# Designing a minibinder for a Clostridia RusA family crossover junction endodeoxyribonuclease

Target: MAIEFFLHMLPPTSTHQMKKVRVVKGKPVFYEPAELKAVRSKLTAHLSRHVPDEKYTSAVRLVTKWCFPISGKHQDGEYKTSKPDTDNLQKMLKDVMTDLGFWKDDALVASEIIEKFWAMIPGIYISIESLE

Starting binder, the first reference: NEDALDEFLDLLAKLIGRSYYAGSRLYKLYKFYAKISGKTEEEAESIFYNFYEKLRNGTATDEELKEFSKIFKDFLESQ

Predicted structure:
Amino acid sequence: MAIEFFLHMLPPTSTHQMKKVRVVKGKPVFYEPAELKAVRSKLTAHLSRHVPDEKYTSAVRLVTKWCFPISGKHQDGEYKTSKPDTDNLQKMLKDVMTDLGFWKDDALVASEIIEKFWAMIPGIYISIESLE
Amino acid sequence: NEDALDEFLDLLAKLIGRSYYAGSRLYKLYKFYAKISGKTEEEAESIFYNFYEKLRNGTATDEELKEFSKIFKDFLESQ
């Protein structure tokens, strides 16, 4: 079973991987900043229509291609070599996809290919392929 | 049809998924369009950039989406 789609949206540029800390009643409390909650909400909204009727329950390959709007003198399809980092982008994406029910557990993602580009059409390409 | 954007995005996904270098695929797309339309490659690139701006701004019409979907589909079939 394989699915493939493109999310027509601006890819996130804020991927702070550490929750912030504040003191409540003299105790440290970890919390997610509002800007990261907004990014997760936007991803959830774009992904929800692509949730398969039956979640993946065996090993999958996840391919993601993060297409950022061109700035400066960059060309369409040029690899982007600046922030945000691919591992931070991917962790956030997989968390949202797990919550939406794309797969039983994100541990099933046994193979990942992550690419980051400058692009004329910004968005996120996603494909999921069953390995079994 | 009201789902013209969705159809275009499905074709775009196929194009992106078949290339490690999206730019090199887009260059071949401009060359392909120039050949079938009788335009120069520069004219073809300008036409696509104008469409891409409309797509970004949410102002692309259903007619434009269907037109460019046909171009993308024909290109993908020619590969």
């Amino acid at each position: 079973m394989a699915i493939e789609f493109f999310l027509h949206m601006l890819p996130p540029t804020s991927t702070h991987q550490m929750k912030k800390v504040r003191v409540v009643k003299g105790k440290p409390v970890f919390y997610e900043p509002a800007e990261l909650k907004a990014v997760r909400s936007k991803l959830t909204a774009h992904l929800s229509r692509h949730v398969p009727d039956e979640k993946y329950t065996s090993a999958v390959r996840l391919v993601t291609k993060w297409c950022f709007p061109i700035s400066g003198k960059h060309q369409d399809g040029e690899y982007k070599t600046s922030k945000p980092d691919t591992d931070n982008l991917q962790k956030m994406l997989k968390d949202v996809m797990t919550d939406l029910g794309f797969w039983k557990d994100d541990a099933l993602v046994a193979s990942e290919i992550i690419e980051k580009f400058w692009a004329m059409i910004p968005g996120i390409y996603i494909s999921i392929e069953s390995l079994e | 049809n009201e789902d013209a954007l969705d159809e275009f995005l499905d074709l775009l996904a196929k194009l992106i998924g078949r290339s490690y270098y999206a730019g090199s695929r887009l260059y071949k797309l401009y060359k392909f369009y120039a050949k079938i339309s009788g335009k120069t490659e520069e004219e073809a690139e300008s036409i696509f950039y104008n469409f891409y701006e409309k797509l970004r701004n949410g102002t692309a019409t259903d007619e434009e989406l269907k037109e460019f979907s046909k171009i993308f589909k024909d290109f993908l079939e020619s590969q």

All structures and binding effects here are computed predictions, not measurements.

## Gly17Met

Problem: If the reference acquires Gly17Met, which way does predicted binding move?

Solution: Sharply downward. Gly17, in binder helix 1, grazes target Glu4, Lys65 and Tyr125. With methionine, the binder cannot be placed reliably, suggesting there is little room for a side chain.

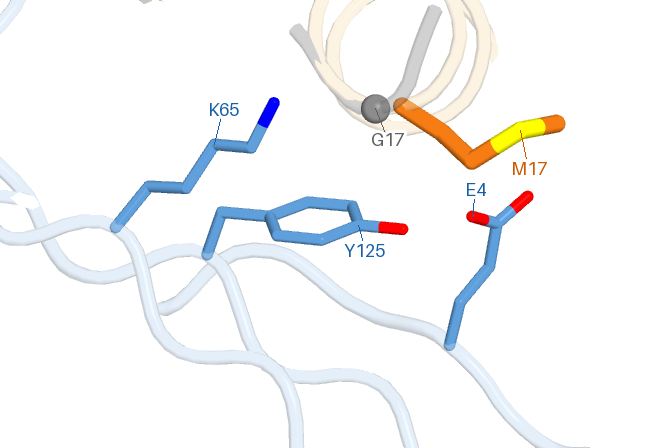
Gly17Met, old residue gray and new orange, with target Glu4, Lys65 and Tyr125 in blue. The close-ups each come from a single predicted structure, whose polar contacts are dashed; the text counts only contacts that most of the models share.

## Gly17Ser and Gly23Arg

Problem: With only Gly17Ser and Gly23Arg, does predicted binding stay the same?

Solution: No, it falls steeply. Ser17 makes a backbone hydrogen bond to target Lys65, and the loop's Arg23 hydrogen-bonds to target Gln75. These added contacts do not explain the loss, which could stem from either mutation.

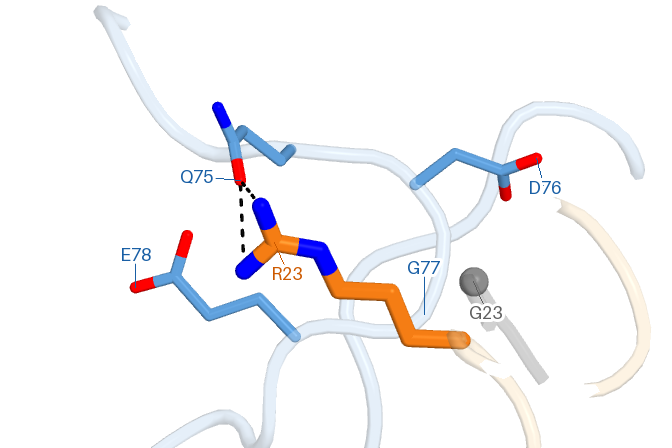
Gly23Arg with target Gln75, Asp76 and Gly77.

## Tyr30Arg and Leu55Tyr

Problem: What is the net effect of Tyr30Arg with Leu55Tyr?

Solution: A predicted loss of binding. Arg30 in helix 2 gives up a faint contact with target Asp76. Tyr55 in helix 3 still meets target His8 and Ile121, adding a backbone hydrogen bond to the histidine. The cause is unclear.

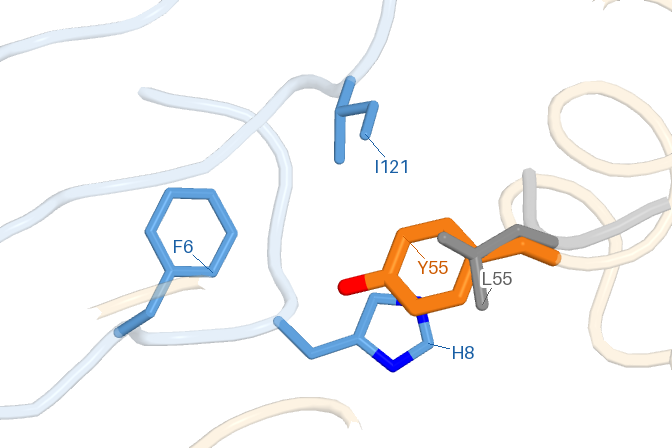
Leu55Tyr with target Phe6, His8 and Ile121.

## Phe8Tyr and Ile16Lys

Problem: Where do Phe8Tyr and Ile16Lys take predicted binding?

Solution: Far downward. In the reference's helix 1, Phe8 rests on target Ile121, and Ile16 on target Phe6, Lys65 and Tyr125. The variant has no dependable placement, perhaps because it would bury a positive charge beside the target's lysine.

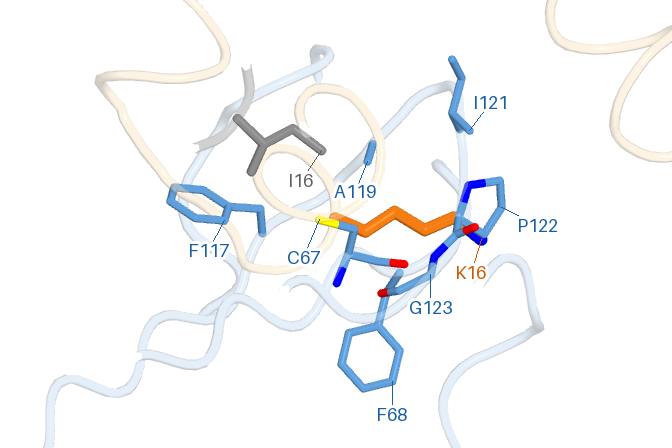
Ile16Lys, overlaid on the reference pose, with target Cys67, Phe117 and Ile121.

## Leu12Val and Tyr52Phe

Problem: If only Leu12Val and Tyr52Phe differ, is predicted binding unchanged?

Solution: No, it increases, and this variant becomes the reference. Val12 in helix 1 keeps its contacts with target Phe6 and Ile121, as does Phe52 in helix 3 with target Met120 and Ile121. Binder Leu5, Ala13 and Leu26 gain contacts, so the trimmed side chains may together let the helices settle closer.

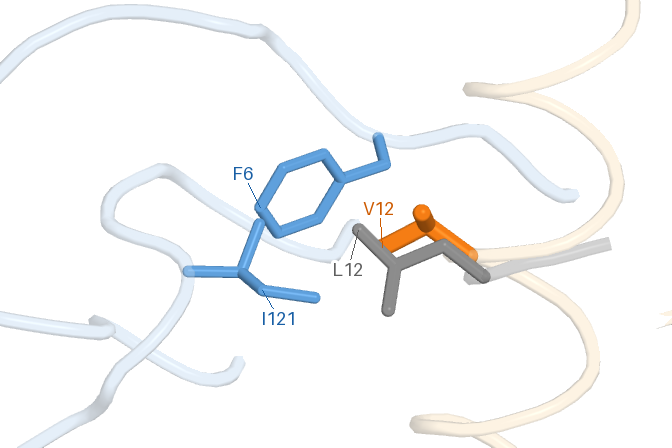
Leu12Val with target Phe6 and Ile121.

## Asp6Glu and Lys14Arg

Problem: What is the net result of Asp6Glu with Lys14Arg?

Solution: Essentially no change in predicted binding. Both helix 1 mutations conserve charge: Glu6 retains the salt bridge to target Arg49, and Arg14, like the lysine, only brushes target Glu4.

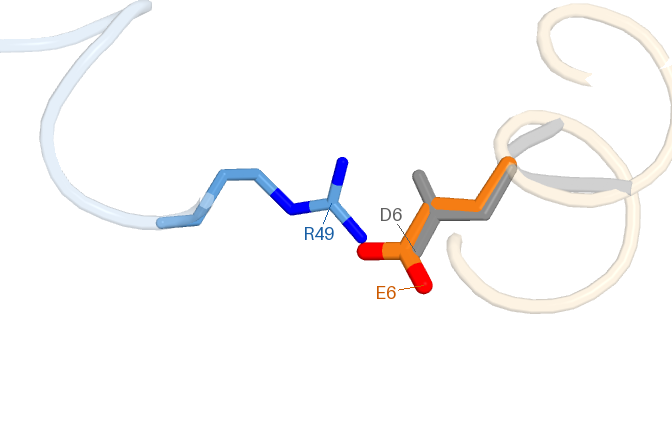
Asp6Glu with target Arg49.

## Gly17Phe and Tyr20Asn

Problem: Given Gly17Phe and Tyr20Asn, which way does predicted binding go?

Solution: Steeply down. Phe17 reaches target Phe6, Cys67, Phe117 and Tyr125, but binder Ile16 loses its packing against target Phe6 and its backbone hydrogen bond to target Lys65. The ring may displace its neighbor. In the loop, Asn20 also drops the tyrosine's light contacts.

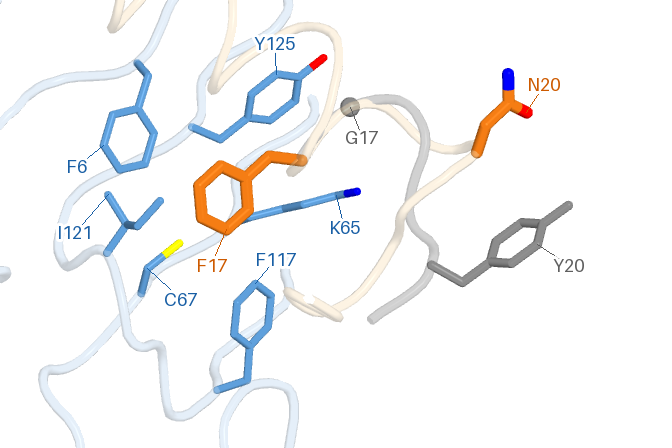
Gly17Phe and Tyr20Asn with target Phe6, Lys65, Cys67 and Phe117.

## Asp6Ser

Problem: With Asp6Ser alone, does predicted binding stay the same?

Solution: Yes, roughly. Serine loses the salt bridge to target Arg49, so that pairing appears dispensable, as is common where water competes for the charges.

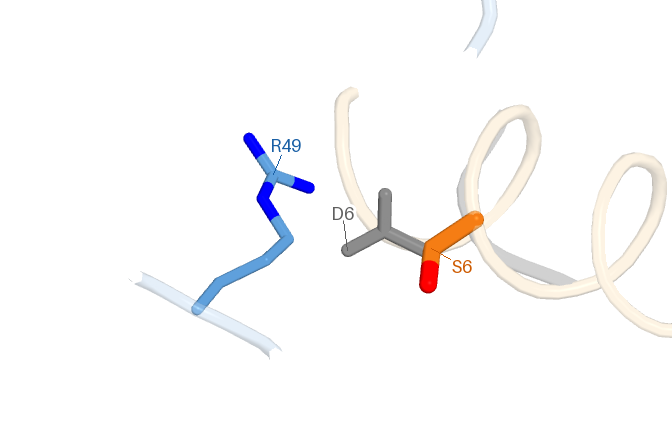
Asp6Ser with target Arg49.

## Tyr21Gly and Arg25Phe

Problem: What is the net effect of Tyr21Gly with Arg25Phe?

Solution: A predicted gain in binding, and both are carried forward. Arg25 in helix 2 has no lasting contact, whereas Phe25 lies against target Asp76, Gly77, Phe117 and Ala119, with a backbone hydrogen bond to the aspartate. Gly21 largely releases target Tyr79. The new packing, a freer loop or both could be responsible.

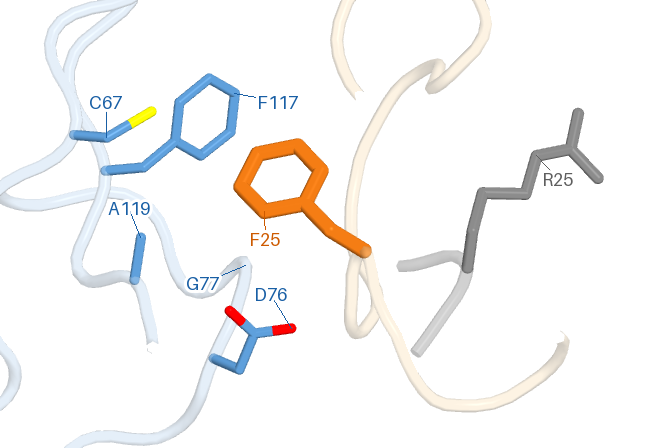
Arg25Phe with target Asp76, Gly77, Phe117 and Ala119.

## Ile16Phe and Arg56Leu

Problem: If the reference acquires Ile16Phe and Arg56Leu, where does predicted binding move?

Solution: Far downward. Phe16 keeps the isoleucine's partners and adds target Cys67, but binder Ala13 slips off target Glu4 and Phe6, hinting at crowding. Leu56 in helix 3 loses the arginine's hydrogen bond to the backbone of target Met120, which may also matter.

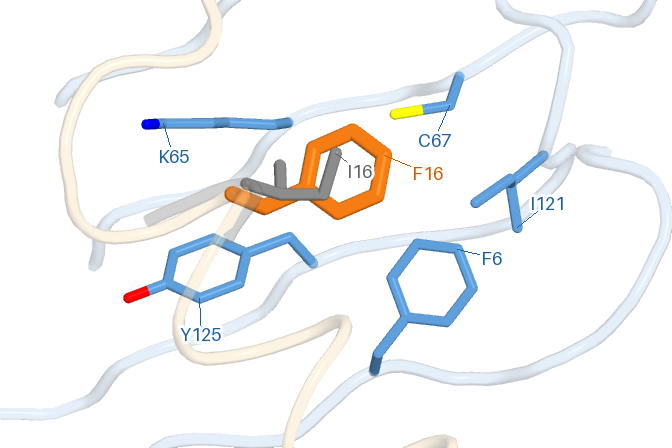
Ile16Phe with target Phe6, Lys65, Cys67 and Tyr125.

## Ser19Gln and Gly21Val

Problem: Do Ser19Gln and Gly21Val leave predicted binding as it is?

Solution: No, it drops greatly. Gln19 in helix 1 preserves the backbone hydrogen bond to target Lys65, while Val21 merely skims target Tyr79. Binder Phe25 loses its backbone bond to target Asp76, possibly because branched valine restricts the loop.

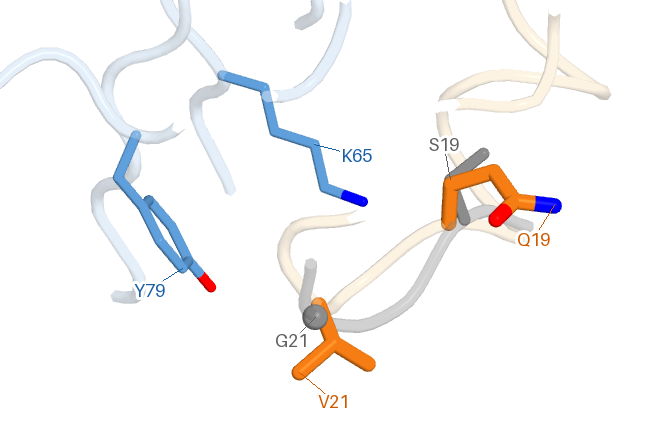
Ser19Gln and Gly21Val with target Lys65 and Tyr79.

## Ala13Pro and Phe52Tyr

Problem: What do Ala13Pro and Phe52Tyr do on balance?

Solution: They cause a large predicted loss of binding. Both positions keep their partners, though binder Val12 leaves target Ile121. Proline lacks a backbone amide hydrogen and may distort helix 1, but the restored tyrosine could contribute too.

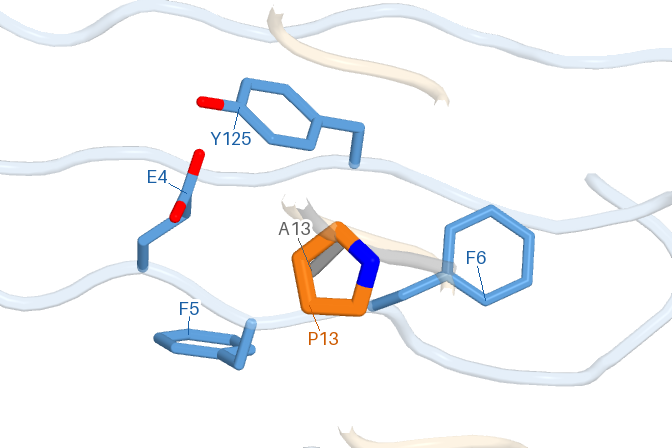
Ala13Pro with target Glu4, Phe5, Phe6 and Tyr125.

## Glu77Asp

Problem: Which way does Glu77Asp move predicted binding?

Solution: Probably nowhere. Neither acid makes steady contact with the target from this helix 4 position.

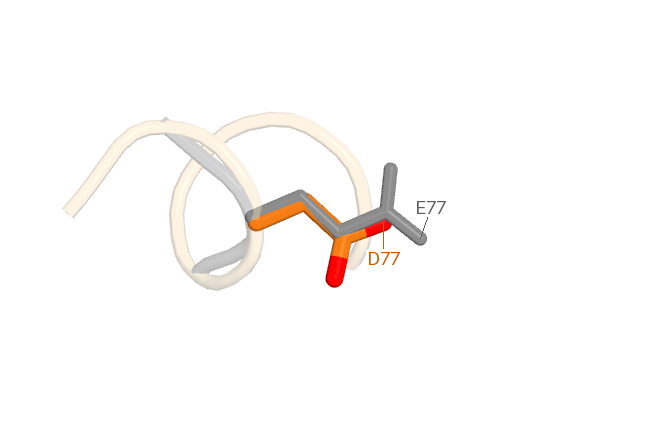
Glu77Asp, with no target residue near enough to draw.

## Ile16Val

Problem: If Ile16Val is the only difference, is predicted binding unchanged?

Solution: No, it rises, making this variant the reference. Valine, one carbon smaller, still meets target Phe6, Lys65 and Tyr125. Binder Gly17 and Tyr20 gain backbone hydrogen bonds to target Lys65, and Tyr20 reaches target Cys67, while binder Phe25 largely withdraws. The smaller side chain seems to let the loop reseat.

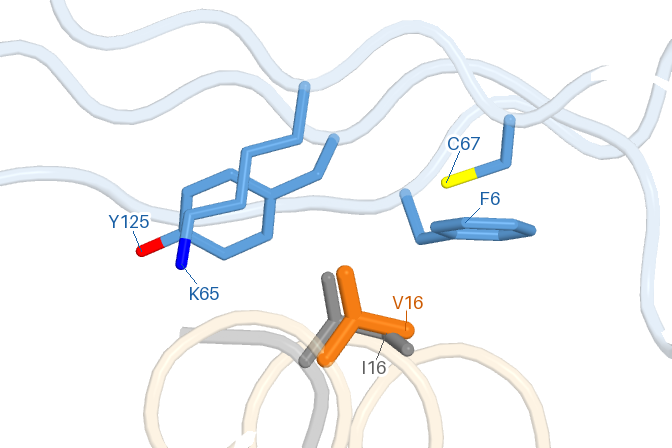
Ile16Val with target Phe6, Lys65, Cys67 and Tyr125.

## Phe25Lys and Leu55Phe

Problem: What is the net result of Phe25Lys with Leu55Phe?

Solution: A large loss in predicted binding. Lys25 sheds a slight contact with target Asp76. Phe55 rests against target His8 and Ile121 but lacks the leucine's backbone hydrogen bond to the histidine. The two effects cannot be separated.

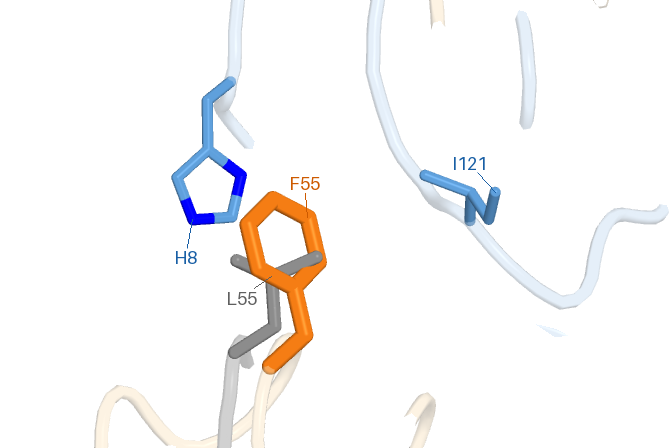
Leu55Phe with target His8 and Ile121.

## Ala13Asp

Problem: Where does Ala13Asp take predicted binding?

Solution: Sharply downward. Ala13 nestles against target Glu4, Phe5, Phe6 and Tyr125, whereas aspartate yields no trustworthy complex. A carboxylate probably suits neither the aromatic residues nor the nearby acid.

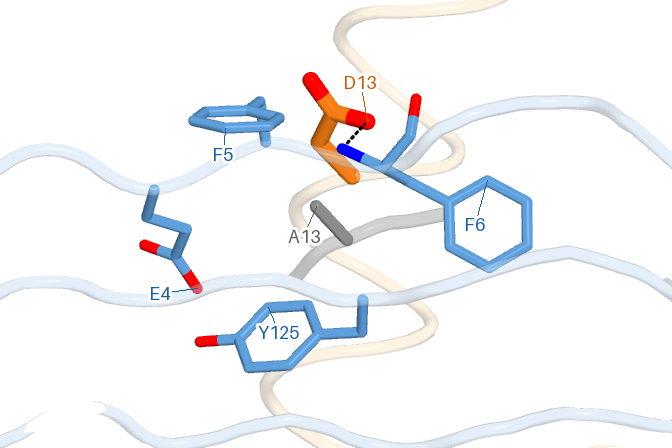
Ala13Asp with target Glu4, Phe5, Phe6 and Tyr125.

## Gly21Tyr

Problem: With Gly21Tyr alone, does predicted binding stay the same?

Solution: No, it decreases. The restored tyrosine touches target Gly77, but binder Tyr20 loses its backbone bond to target Lys65 and its packing against target Cys67 and Ala119. Glycine probably helps by letting its neighbor settle.

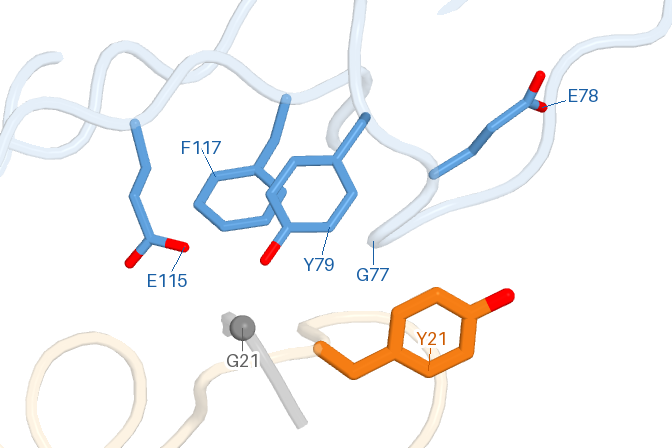
Gly21Tyr with target Gly77, Tyr79 and Phe117.

## Tyr20Pro

Problem: What is the net effect of Tyr20Pro?

Solution: A predicted loss of binding. Tyr20 covers target Cys67, Gly77, Phe117 and Ala119 and hydrogen-bonds to target Lys65 and Asp76. Proline only skims the surface, and binder Gly17 and Ser24 also lose hydrogen bonds, suggesting that tyrosine anchors the loop.

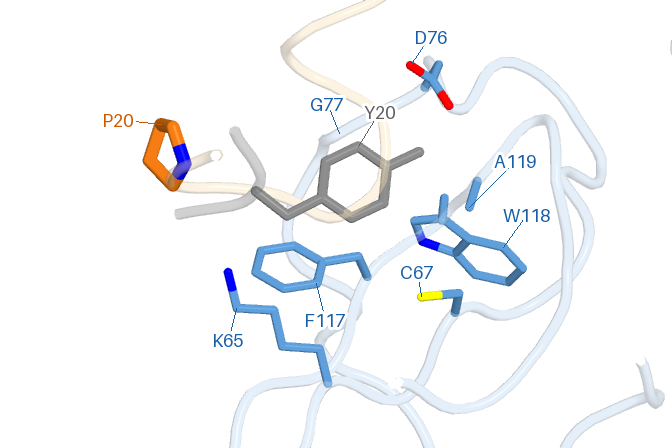
Tyr20Pro with target Lys65, Cys67, Asp76 and Phe117.

## Tyr20Phe

Problem: If the reference acquires Tyr20Phe, which way does predicted binding move?

Solution: Steeply downward. Removing just the hydroxyl leaves the ring without steady contact, so the hydrogen bond to target Asp76 probably holds it in place. The contacts do not clearly explain why this costs more than proline.

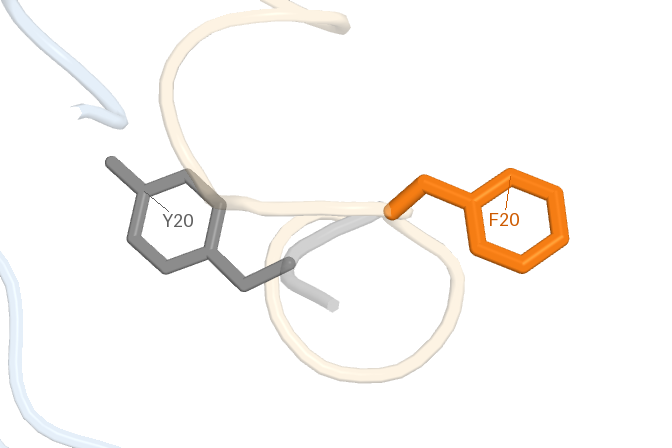
Tyr20Phe, with the reference overlaid on the new pose and no target residue near enough to draw.

## The resulting design

The best design is the Ile16Val variant, which also carries Leu12Val, Tyr21Gly, Arg25Phe and Tyr52Phe. It is predicted to bind far better than the start, with a confidently modelled interface.

Final binder: NEDALDEFLDLVAKLVGRSYGAGSFLYKLYKFYAKISGKTEEEAESIFYNFFEKLRNGTATDEELKEFSKIFKDFLESQ

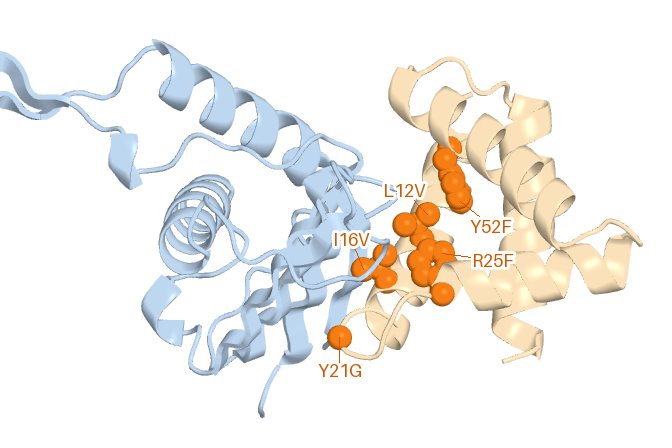
The final complex, target pale blue and binder pale orange, with mutated side chains as orange spheres.

## What this target wants

The predictions favor small, nonpolar residues where helix 1 meets the target strands around Phe6, Lys65 and Tyr125: binder Val12, Ala13, Val16 and Gly17. In the loop, they favor Tyr20, hydrogen-bonded to target Asp76, followed by a flexible Gly21. Hydrophobic binder Leu26, Phe52 and Phe72 cover the patch formed by target Met120 and Ile121, while binder Leu55 and Arg56 hydrogen-bond to target His8 and Met120, respectively. Binder positions 12, 25, 52, 55 and 56 change only in paired mutations, so their individual preferences are less certain.

The predictions disfavor bulk at binder positions 17 and 21, a negative charge at 13 and replacement of Tyr20. Variants that include proline at 13, or lysine or phenylalanine at 16, also fare badly. The salt bridge to target Arg49 appears optional.